The target was a DUF2958 domain-containing protein. The site considered here combines short stretches of β-strand with neighbouring loops and part of a helix.

Target sequence: MTLFFEDEYDQLLENGRNFNEASDDKPVVKLFMTNTNCCWLISEINPEYPEIAFGLCDLGMGFPELGFVDLNELRQARGFFRVLCRDENFEGAYPISVYAEAARNAQRIVTDEASLKEAAIKLKIS

Starting minibinder, 64 residues: SLPLTARLEPTLEGGRMRIRVTFIDENGNRVSYTLDFDPDQEPEEVASALEDARARAEEVLAAQ

Computed backbone of the complex, before any changes:
């Protein structure tokens, strides 16, 4: 059982077709946990082990990081007032590496166009 | 500030209760979340999650 709707799940699986060979896909889903500062942007799910995802993880400690996410552990982190939620207003517009750069600059996941454009430019600079 | 209008759309899928909540401000701007509850979630847990979602929506809409 996943939080994702069927079309999101299918896109996550397609993005993860070569899961161990990281690709720079746009994030598909933004998740958060109520009553916390935790947030995730998920771009891929491993089709061989669908409980394992890849994305940008922000635990509210100022150190957002790309990495693997165990969706079972995410569900087990639920508590009396902590409910996992999908942010339906989110639409991935940039590769996840851009979101990671923007988050590093802001010390938290951000999705506003100005932050993402600045991060995209910084990554291309050279 | 002004209370947001909330519309709740519950669904039962795979033994889970999911609630899509849409918050609407006075200008018709909308923010939507899908909350994923366990089958045995207590009413107080549901209320707390919805209040947190409302607070998040208020911040998003205030920034517009």
């Amino acid at each position: 059982m996943t939080l994702f709707f069927e079309d999101e799940y299918d896109q996550l699986l397609e993005n993860g077709r070569n899961f161990n060979e990281a690709s720079d896909d746009k994030p598909v889903v933004k998740l958060f946990m109520t009553n916390t500062n935790c947030c995730w942007l998920i771009s891929e799910i491993n089709p061989e082990y669908p409980e394992i995802a890849f994305g940008l993880c922000d635990l509210g400690m100022g150190f957002p990081e790309l990495g693997f996410v165990d969706l079972n552990e995410l569900r087990q982190a639920r508590g009396f007032f902590r409910v996992l939620c999908r942010d339906e207003n989110f639409e991935g517009a940039y590769p996840i590496s851009v979101y990671a750069e923007a988050a590093r600059n802001a010390q938290r996941i951000v999705t506003d166009e100005a932050s993402l454009k600045e991060a995209a430019i910084k990554l291309k600079i050279s | 500030s002004l209370p947001l209008t909330a519309r709740l759309e519950p669904t039962l899928e795979g033994g889970r209760m999911r609630i899509r909540v849409t918050f609407i401000d006075e200008n018709g701007n909308r923010v939507s979340y899908t909350l994923d509850f366990d089958p045995d979630q207590e009413p107080e847990e549901v209320a707390s999650a919805l209040e947190d979602a409302r607070a998040r929506a208020e911040e998003v809409l205030a920034a517009q």

Every structure and every effect on binding was computed, not measured. Each design was compared with the parent sequence, meaning the best so far, and its substitutions were kept only where stated.

## Design 1: Val31 and Leu35

Val31 to Ala with Leu35 to Arg ranked below the starting sequence for predicted binding. Both positions lay on the binder's third strand. Neither sequence could be placed reliably on the target, so contacts could not explain the difference.

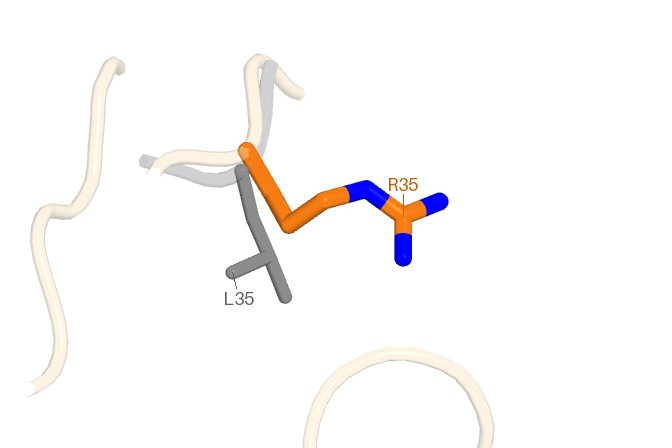
Leu35 to Arg, with the old binder overlaid on the new pose, the old side chain gray and the new orange; target residues, blue in other close-ups, are too distant to appear. Here and below, any dashes link polar atoms that lie close in one sampled model; a bond that most other predictions lack is treated as absent in the text.

## Design 2: Leu12 and Asp38

With Leu12 to Thr and Asp38 to Leu, binding was predicted to be far more favourable, and both entered the parent sequence. The binder now took up a defined position. Leu38, on its third strand, rested against target Arg78, while Thr12, on the first, made no consistent contact. Leucine can pack along the hydrocarbon portion of arginine, a plausible source of the gain, although neither substitution was tested alone.

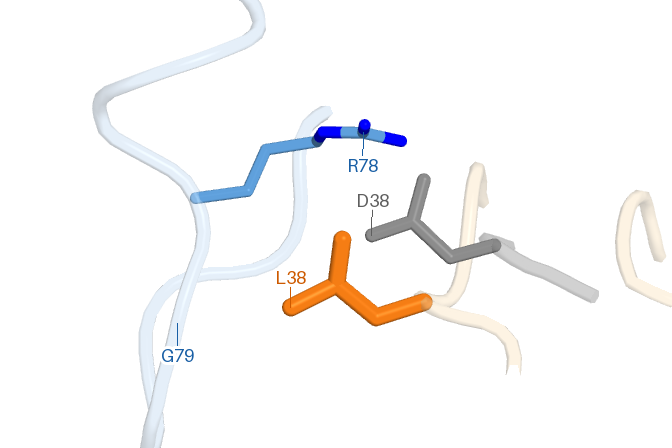
Asp38 to Leu, beside target Arg78 and Gly79.

## Design 3: Asp36

The computed effect of Asp36 to Ser on binding was negative. This third-strand residue kept its backbone hydrogen bond to target Leu84, but lost its packing against that leucine and its salt bridge to target Arg78. Binder Asp40 took over the salt bridge, while contacts with target Phe80 and Val83 were lost elsewhere. Serine may have been too small for the space.

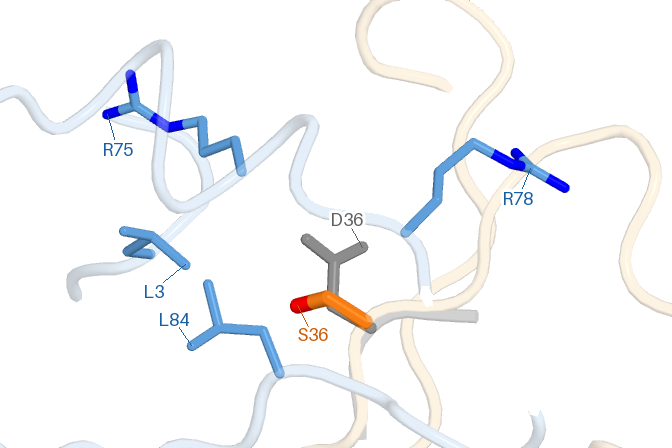
Asp36 to Ser, with target Leu3, Arg75, Arg78 and Leu84.

## Design 4: Arg18 and Leu35

Checked in silico, Arg18 to Tyr with Leu35 to Tyr looked like a major downgrade. In the parent sequence, second-strand Arg18 hydrogen-bonded to target Thr2, and Leu35 nestled against target Val83 and Cys85. The variant had no reliable placement. Tyrosine may have crowded that hydrophobic patch, though either substitution could have contributed.

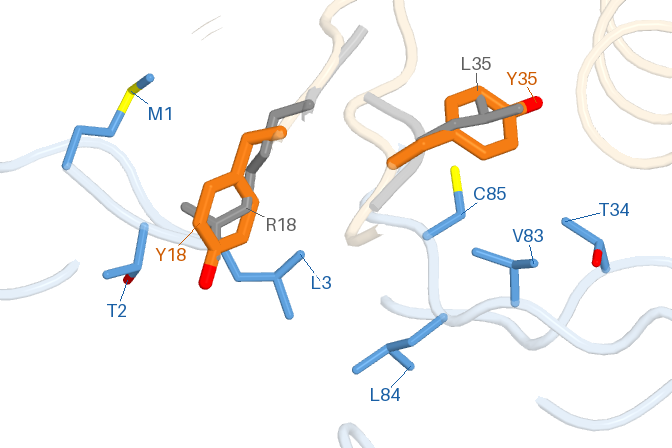
Leu35 to Tyr and Arg18 to Tyr, near target Thr2, Val83 and Cys85.

## Design 5: Ser32 and Leu35

Ser32 to Phe with Leu35 to Phe was predicted to perform far worse than the parent sequence. Ser32, on the third strand, had made backbone hydrogen bonds with target Glu88 and Asn89, but now no convincing complex formed. A second setback involving a ring at binder position 35 suggested limited room there, without excluding harm from the other phenylalanine.

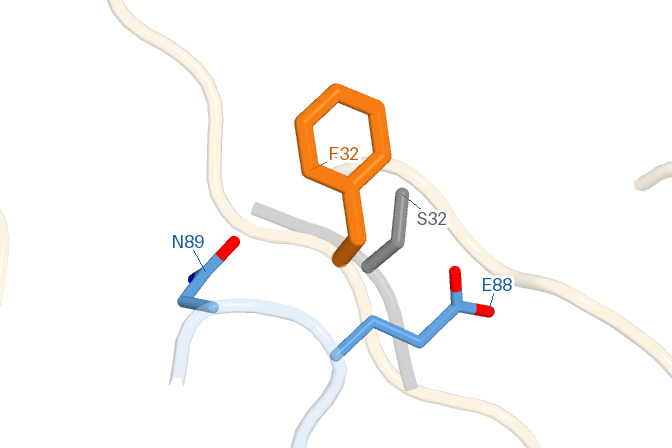
Ser32 to Phe, beside target Glu88 and Asn89.

## Design 6: Arg18 and Leu38

Benchmarked against the parent sequence, Arg18 to Glu with Leu38 to Phe ranked lower for predicted binding. Glu18 lost arginine's bond to the backbone of target Thr2 but gained a salt bridge to target Arg75. Phe38 reached target Gln76 as well as Arg78, whose salt bridge moved from binder Asp36 to Asp40. This mixture of gains and losses offered no clear explanation.

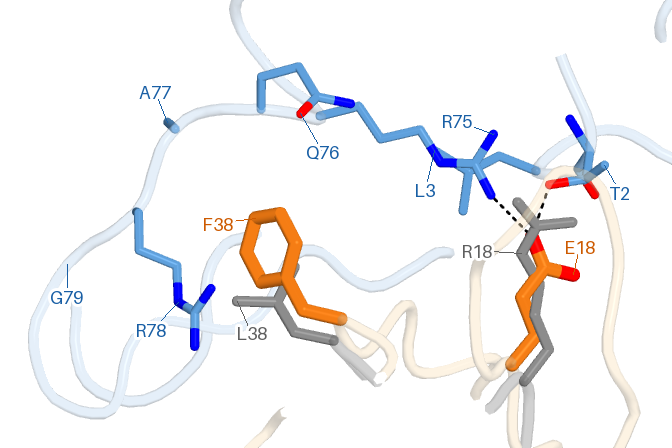
Arg18 to Glu and Leu38 to Phe, with target Thr2, Arg75, Gln76 and Arg78.

## Design 7: Arg18 and Arg56

With Arg18 to Gln and Arg56 to Glu, the modelled interaction was strongly disfavoured, and the binder's position became uncertain. From the binder's helix, Arg56 had lain against target Phe32 and hydrogen-bonded to the backbone of target Met33 and Thr36. Glutamate cannot donate such bonds to carbonyl oxygens, a likely liability, although Arg18's contacts with target Thr2 were also at stake.

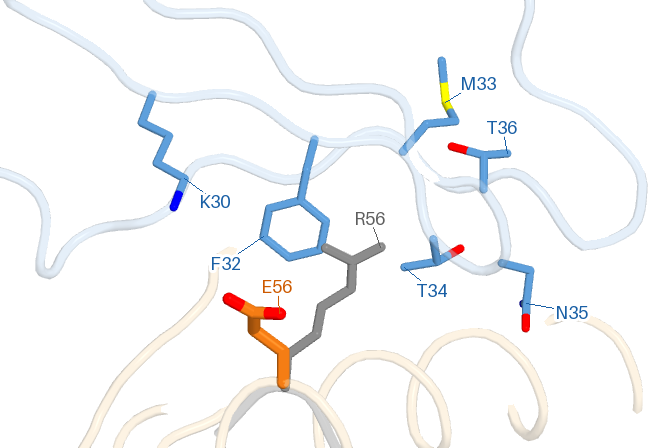
Arg56 to Glu, overlaid on the earlier pose near target Phe32, Met33 and Thr36.

## Design 8: Ala49

Ala49 to His came out negative for computed binding. This helix alanine had fitted against target Thr34 and Val83. Histidine kept those neighbours, touched target Phe81 and Arg82, and added hydrogen bonds, but binder Glu45 lost its packing on target Phe81, and binder Thr34 lost a hydrogen bond to target Arg86. Accommodating the ring probably disturbed the wider fit.

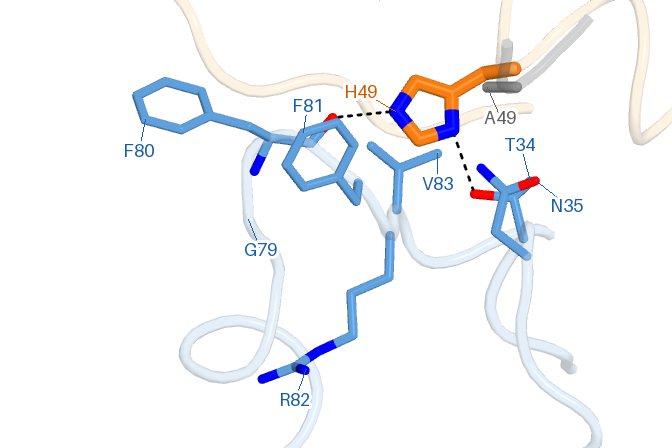
Ala49 to His, among target Thr34, Phe81, Arg82 and Val83.

## Design 9: Asp36

In silico, Asp36 to Leu looked like an upgrade, and it joined the parent sequence. Leucine preserved the backbone bond to target Leu84 and added packing against target Leu3. Binder Asp40 took over the salt bridge to target Arg78, and binder Arg16 bonded to the backbone of target Arg75. Serine had also removed the charge, without benefit, so hydrophobic bulk was the likelier advantage.

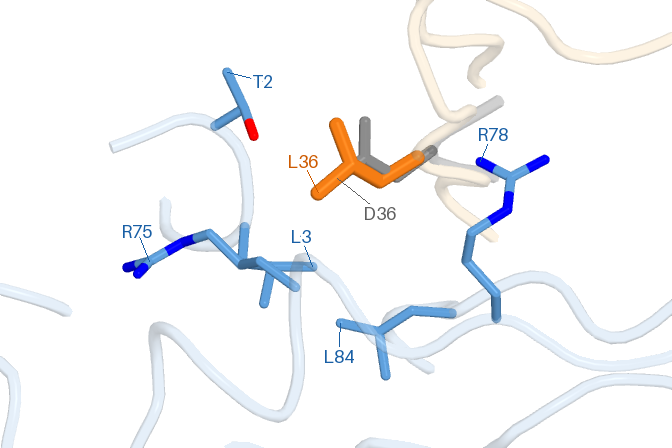
Asp36 to Leu, with target Leu3, Arg75, Arg78 and Leu84.

## Design 10: Glu44 and Arg56

Against the target, Glu44 to Trp with Arg56 to Tyr was predicted to perform far worse than the parent sequence. On the helix, Trp44 packed against target Phe81, which glutamate had only grazed. Tyr56 still met target Phe32 but lacked the bonds to target Met33 and Thr36, suggesting that aromatic packing could not replace them.

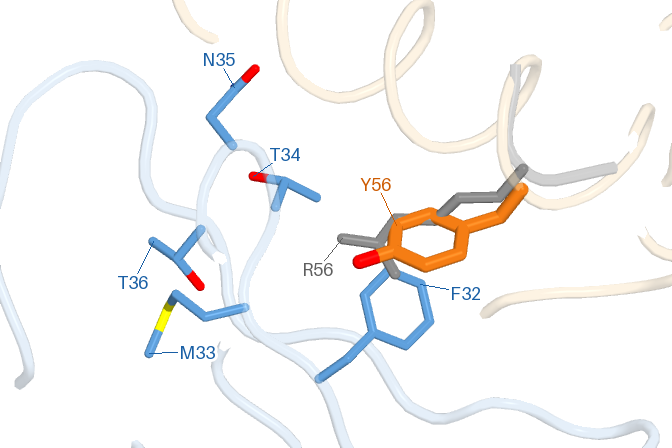
Arg56 to Tyr, near target Phe32, Met33 and Thr36.

## Design 11: Arg7 and Ser32

Arg7 to Glu with Ser32 to Thr ranked above the parent sequence for predicted binding, and both were carried forward. Position 7, on the first strand, had no lasting target contact before or after. Binder Thr32 reproduced serine's contacts with target Glu88 and Asn89, so the contacts did not explain the gain. Threonine's preference for β-strands or the altered charge may have helped.

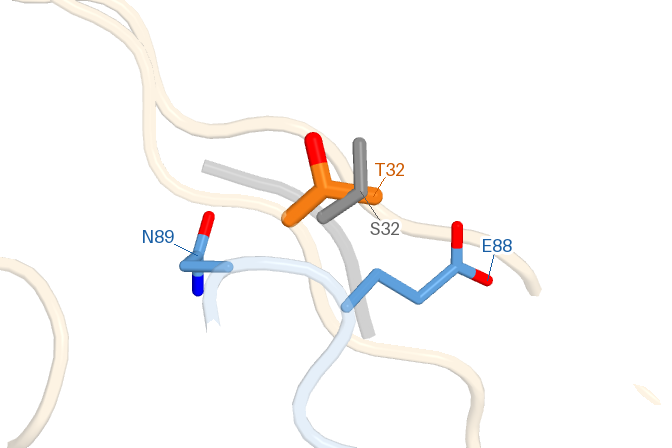
Ser32 to Thr, beside target Glu88 and Asn89.

## Design 12: Glu44 and Arg56

With Glu44 to Asp and Arg56 to Ile, binding was expected to be strongly disfavoured. Asp44, like glutamate, only brushed target Phe81. Ile56 stayed against target Phe32, but its nonpolar side chain could not hydrogen-bond to the target backbone, making it the more probable cause.

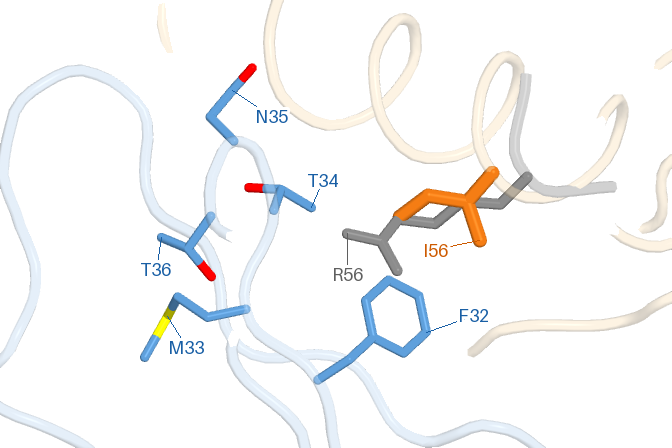
Arg56 to Ile, near target Phe32, Met33 and Thr36.

## Design 13: Arg56

Computed against the parent sequence, Arg56 to Lys was negative for binding. Lysine retained the positive charge and the contact with target Phe32, yet lost the bonds to target Met33 and Thr36. This lone substitution suggested that charge was insufficient, and that the site suited arginine's longer reach and multiple hydrogen-bond donors.

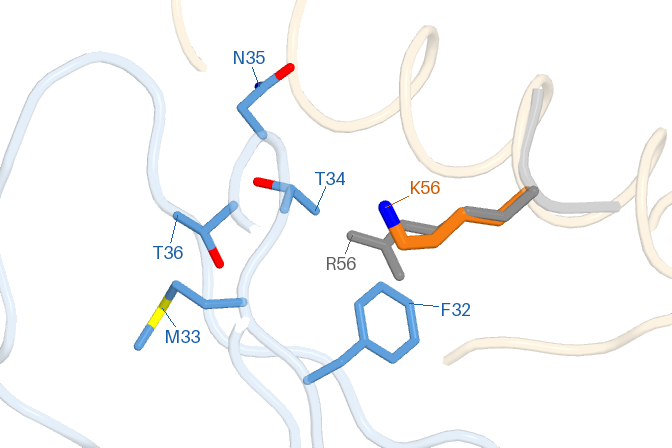
Arg56 to Lys, near target Phe32, Met33 and Thr36.

## Design 14: Glu45 and Ala49

When modelled, Glu45 to His with Ala49 to Val looked like a large downgrade. On the helix, His45 added contact with target Phe80, and Val49 with target Phe81. Elsewhere, binder Arg16, Leu38 and Asp40 lost their respective contacts with target Arg75, Gln76 and Arg78. Extra bulk at either helix position may have shifted the binder.

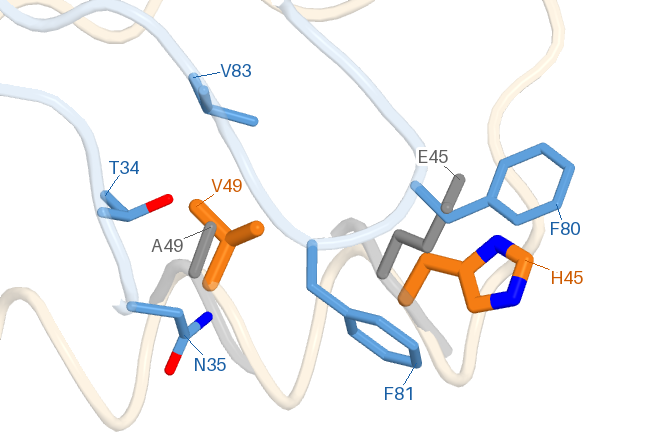
Ala49 to Val and Glu45 to His, with target Thr34, Phe80, Phe81 and Val83.

## Design 15: Thr34 and Ser48

The binder carrying Thr34 to Tyr and Ser48 to Lys was predicted to perform far worse than the parent sequence. Tyr34 maintained the third strand's backbone pairing with target Arg86, but exchanged a hydrogen bond to target Glu88 for packing. On the helix, Lys48 bonded to target Asn35 only through its backbone. Small hydroxyl side chains may have fitted better, though the two effects could not be separated.

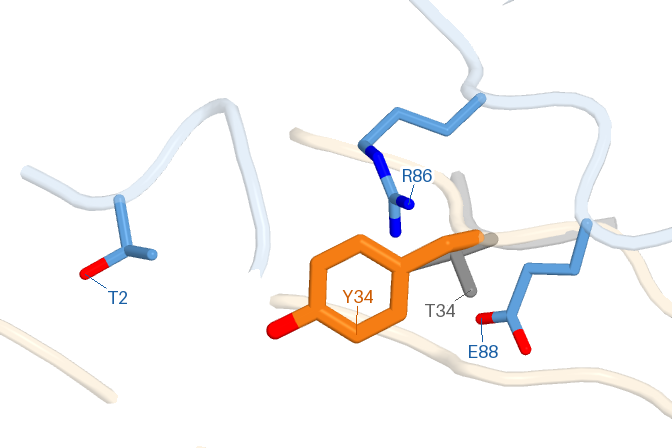
Binder Thr34 to Tyr, with target Thr2, Arg86 and Glu88.

## Design 16: Arg18 and Arg30

Arg18 to Val with Arg30 to His ranked about level with the parent sequence for predicted binding, and neither was kept. Val18 gave up the bond to the backbone of target Thr2, while third-strand position 30 remained at the fringe of target Asn89. Both arginines therefore seemed dispensable in this background.

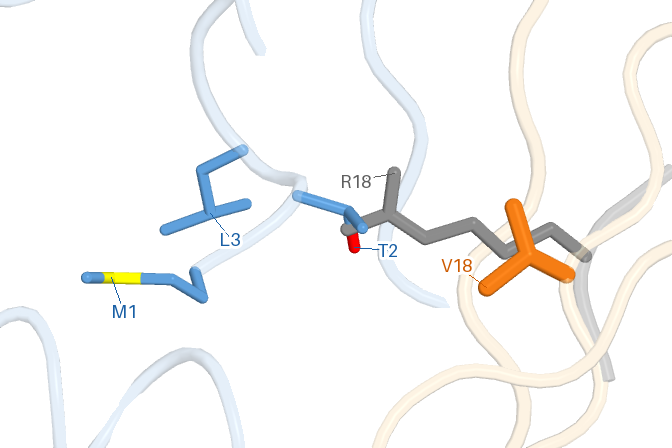
Arg18 to Val, beside target Met1, Thr2 and Leu3.

## Design 17: Ala49

With Ala49 to Arg, the predicted interaction was strongly disfavoured, and no dependable binding arrangement remained. The long, charged side chain probably could not fit where alanine's methyl group had met target Thr34 and Val83, in keeping with the histidine and valine designs.

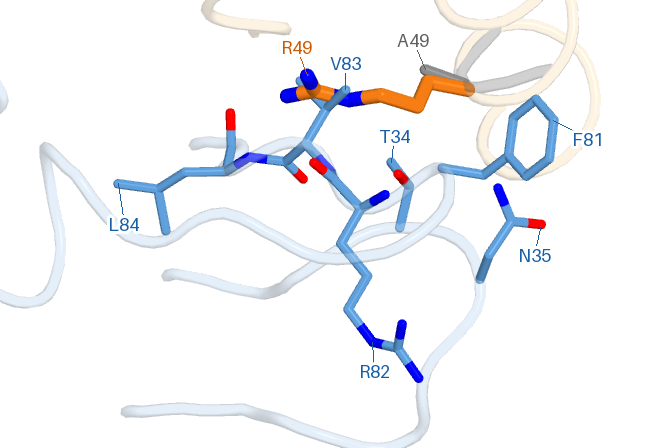
Ala49 to Arg, overlaid on the earlier pose near target Thr34, Phe81 and Val83.

## Design 18: Ser48 and Arg56

The computed outcome of Ser48 to Thr with Arg56 to Ile was strongly negative for binding. Thr48 still touched target Phe81 but lost the hydrogen bond to target Asn35. Ile56 again kept only its packing on target Phe32, and binder Ala49 and Asp52 lost packing on target Thr34 and Asn35. Together, the substitutions appeared to loosen the helix from this loop.

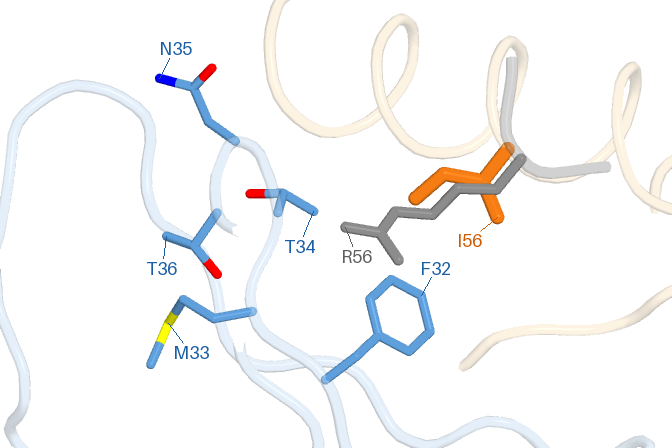
Arg56 to Ile, with target Phe32 through Thr36.

## What the predictions favoured

Design 11 was the best overall, ranking far above the start for predicted binding, with a confidently modelled interface. It carried Arg7 to Glu, Leu12 to Thr, Ser32 to Thr, Asp36 to Leu and Asp38 to Leu.

Final sequence: SLPLTAELEPTTEGGRMRIRVTFIDENGNRVTYTLLFLPDQEPEEVASALEDARARAEEVLAAQ

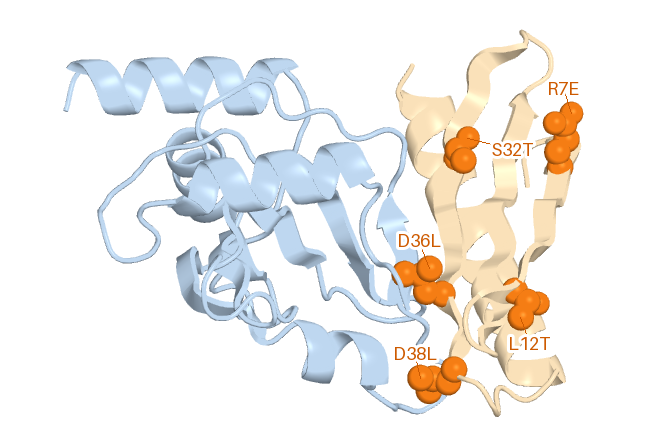
The final complex, with the target pale blue, the binder pale orange and side chains that differ from the start as orange spheres.

The predictions favoured a binder strand pairing its backbone at positions 32, 34 and 36 with target Glu88, Arg86 and Leu84. Threonine suited the first two positions. Leucines at 35, 36 and 38 supplied packing against target Cys85, Leu3 and Arg78, respectively, with binder Asp40 providing a salt bridge to that arginine.

On the binder's helix, the clearest preferences were a small alanine at 49, against target Thr34 and Val83, and arginine at 56, which both covered target Phe32 and bonded to the nearby backbone. The predictions argued against enlarging Ala49 or replacing Arg56, even with lysine. Paired substitutions argued more tentatively for keeping Ser48 bonded to target Asn35 and avoiding aromatic rings at binder positions 32, 34 and 35. Extra contacts from a larger side chain were not enough on their own: this target appeared to reward packing that left the strand pairing and the helix's close fit intact.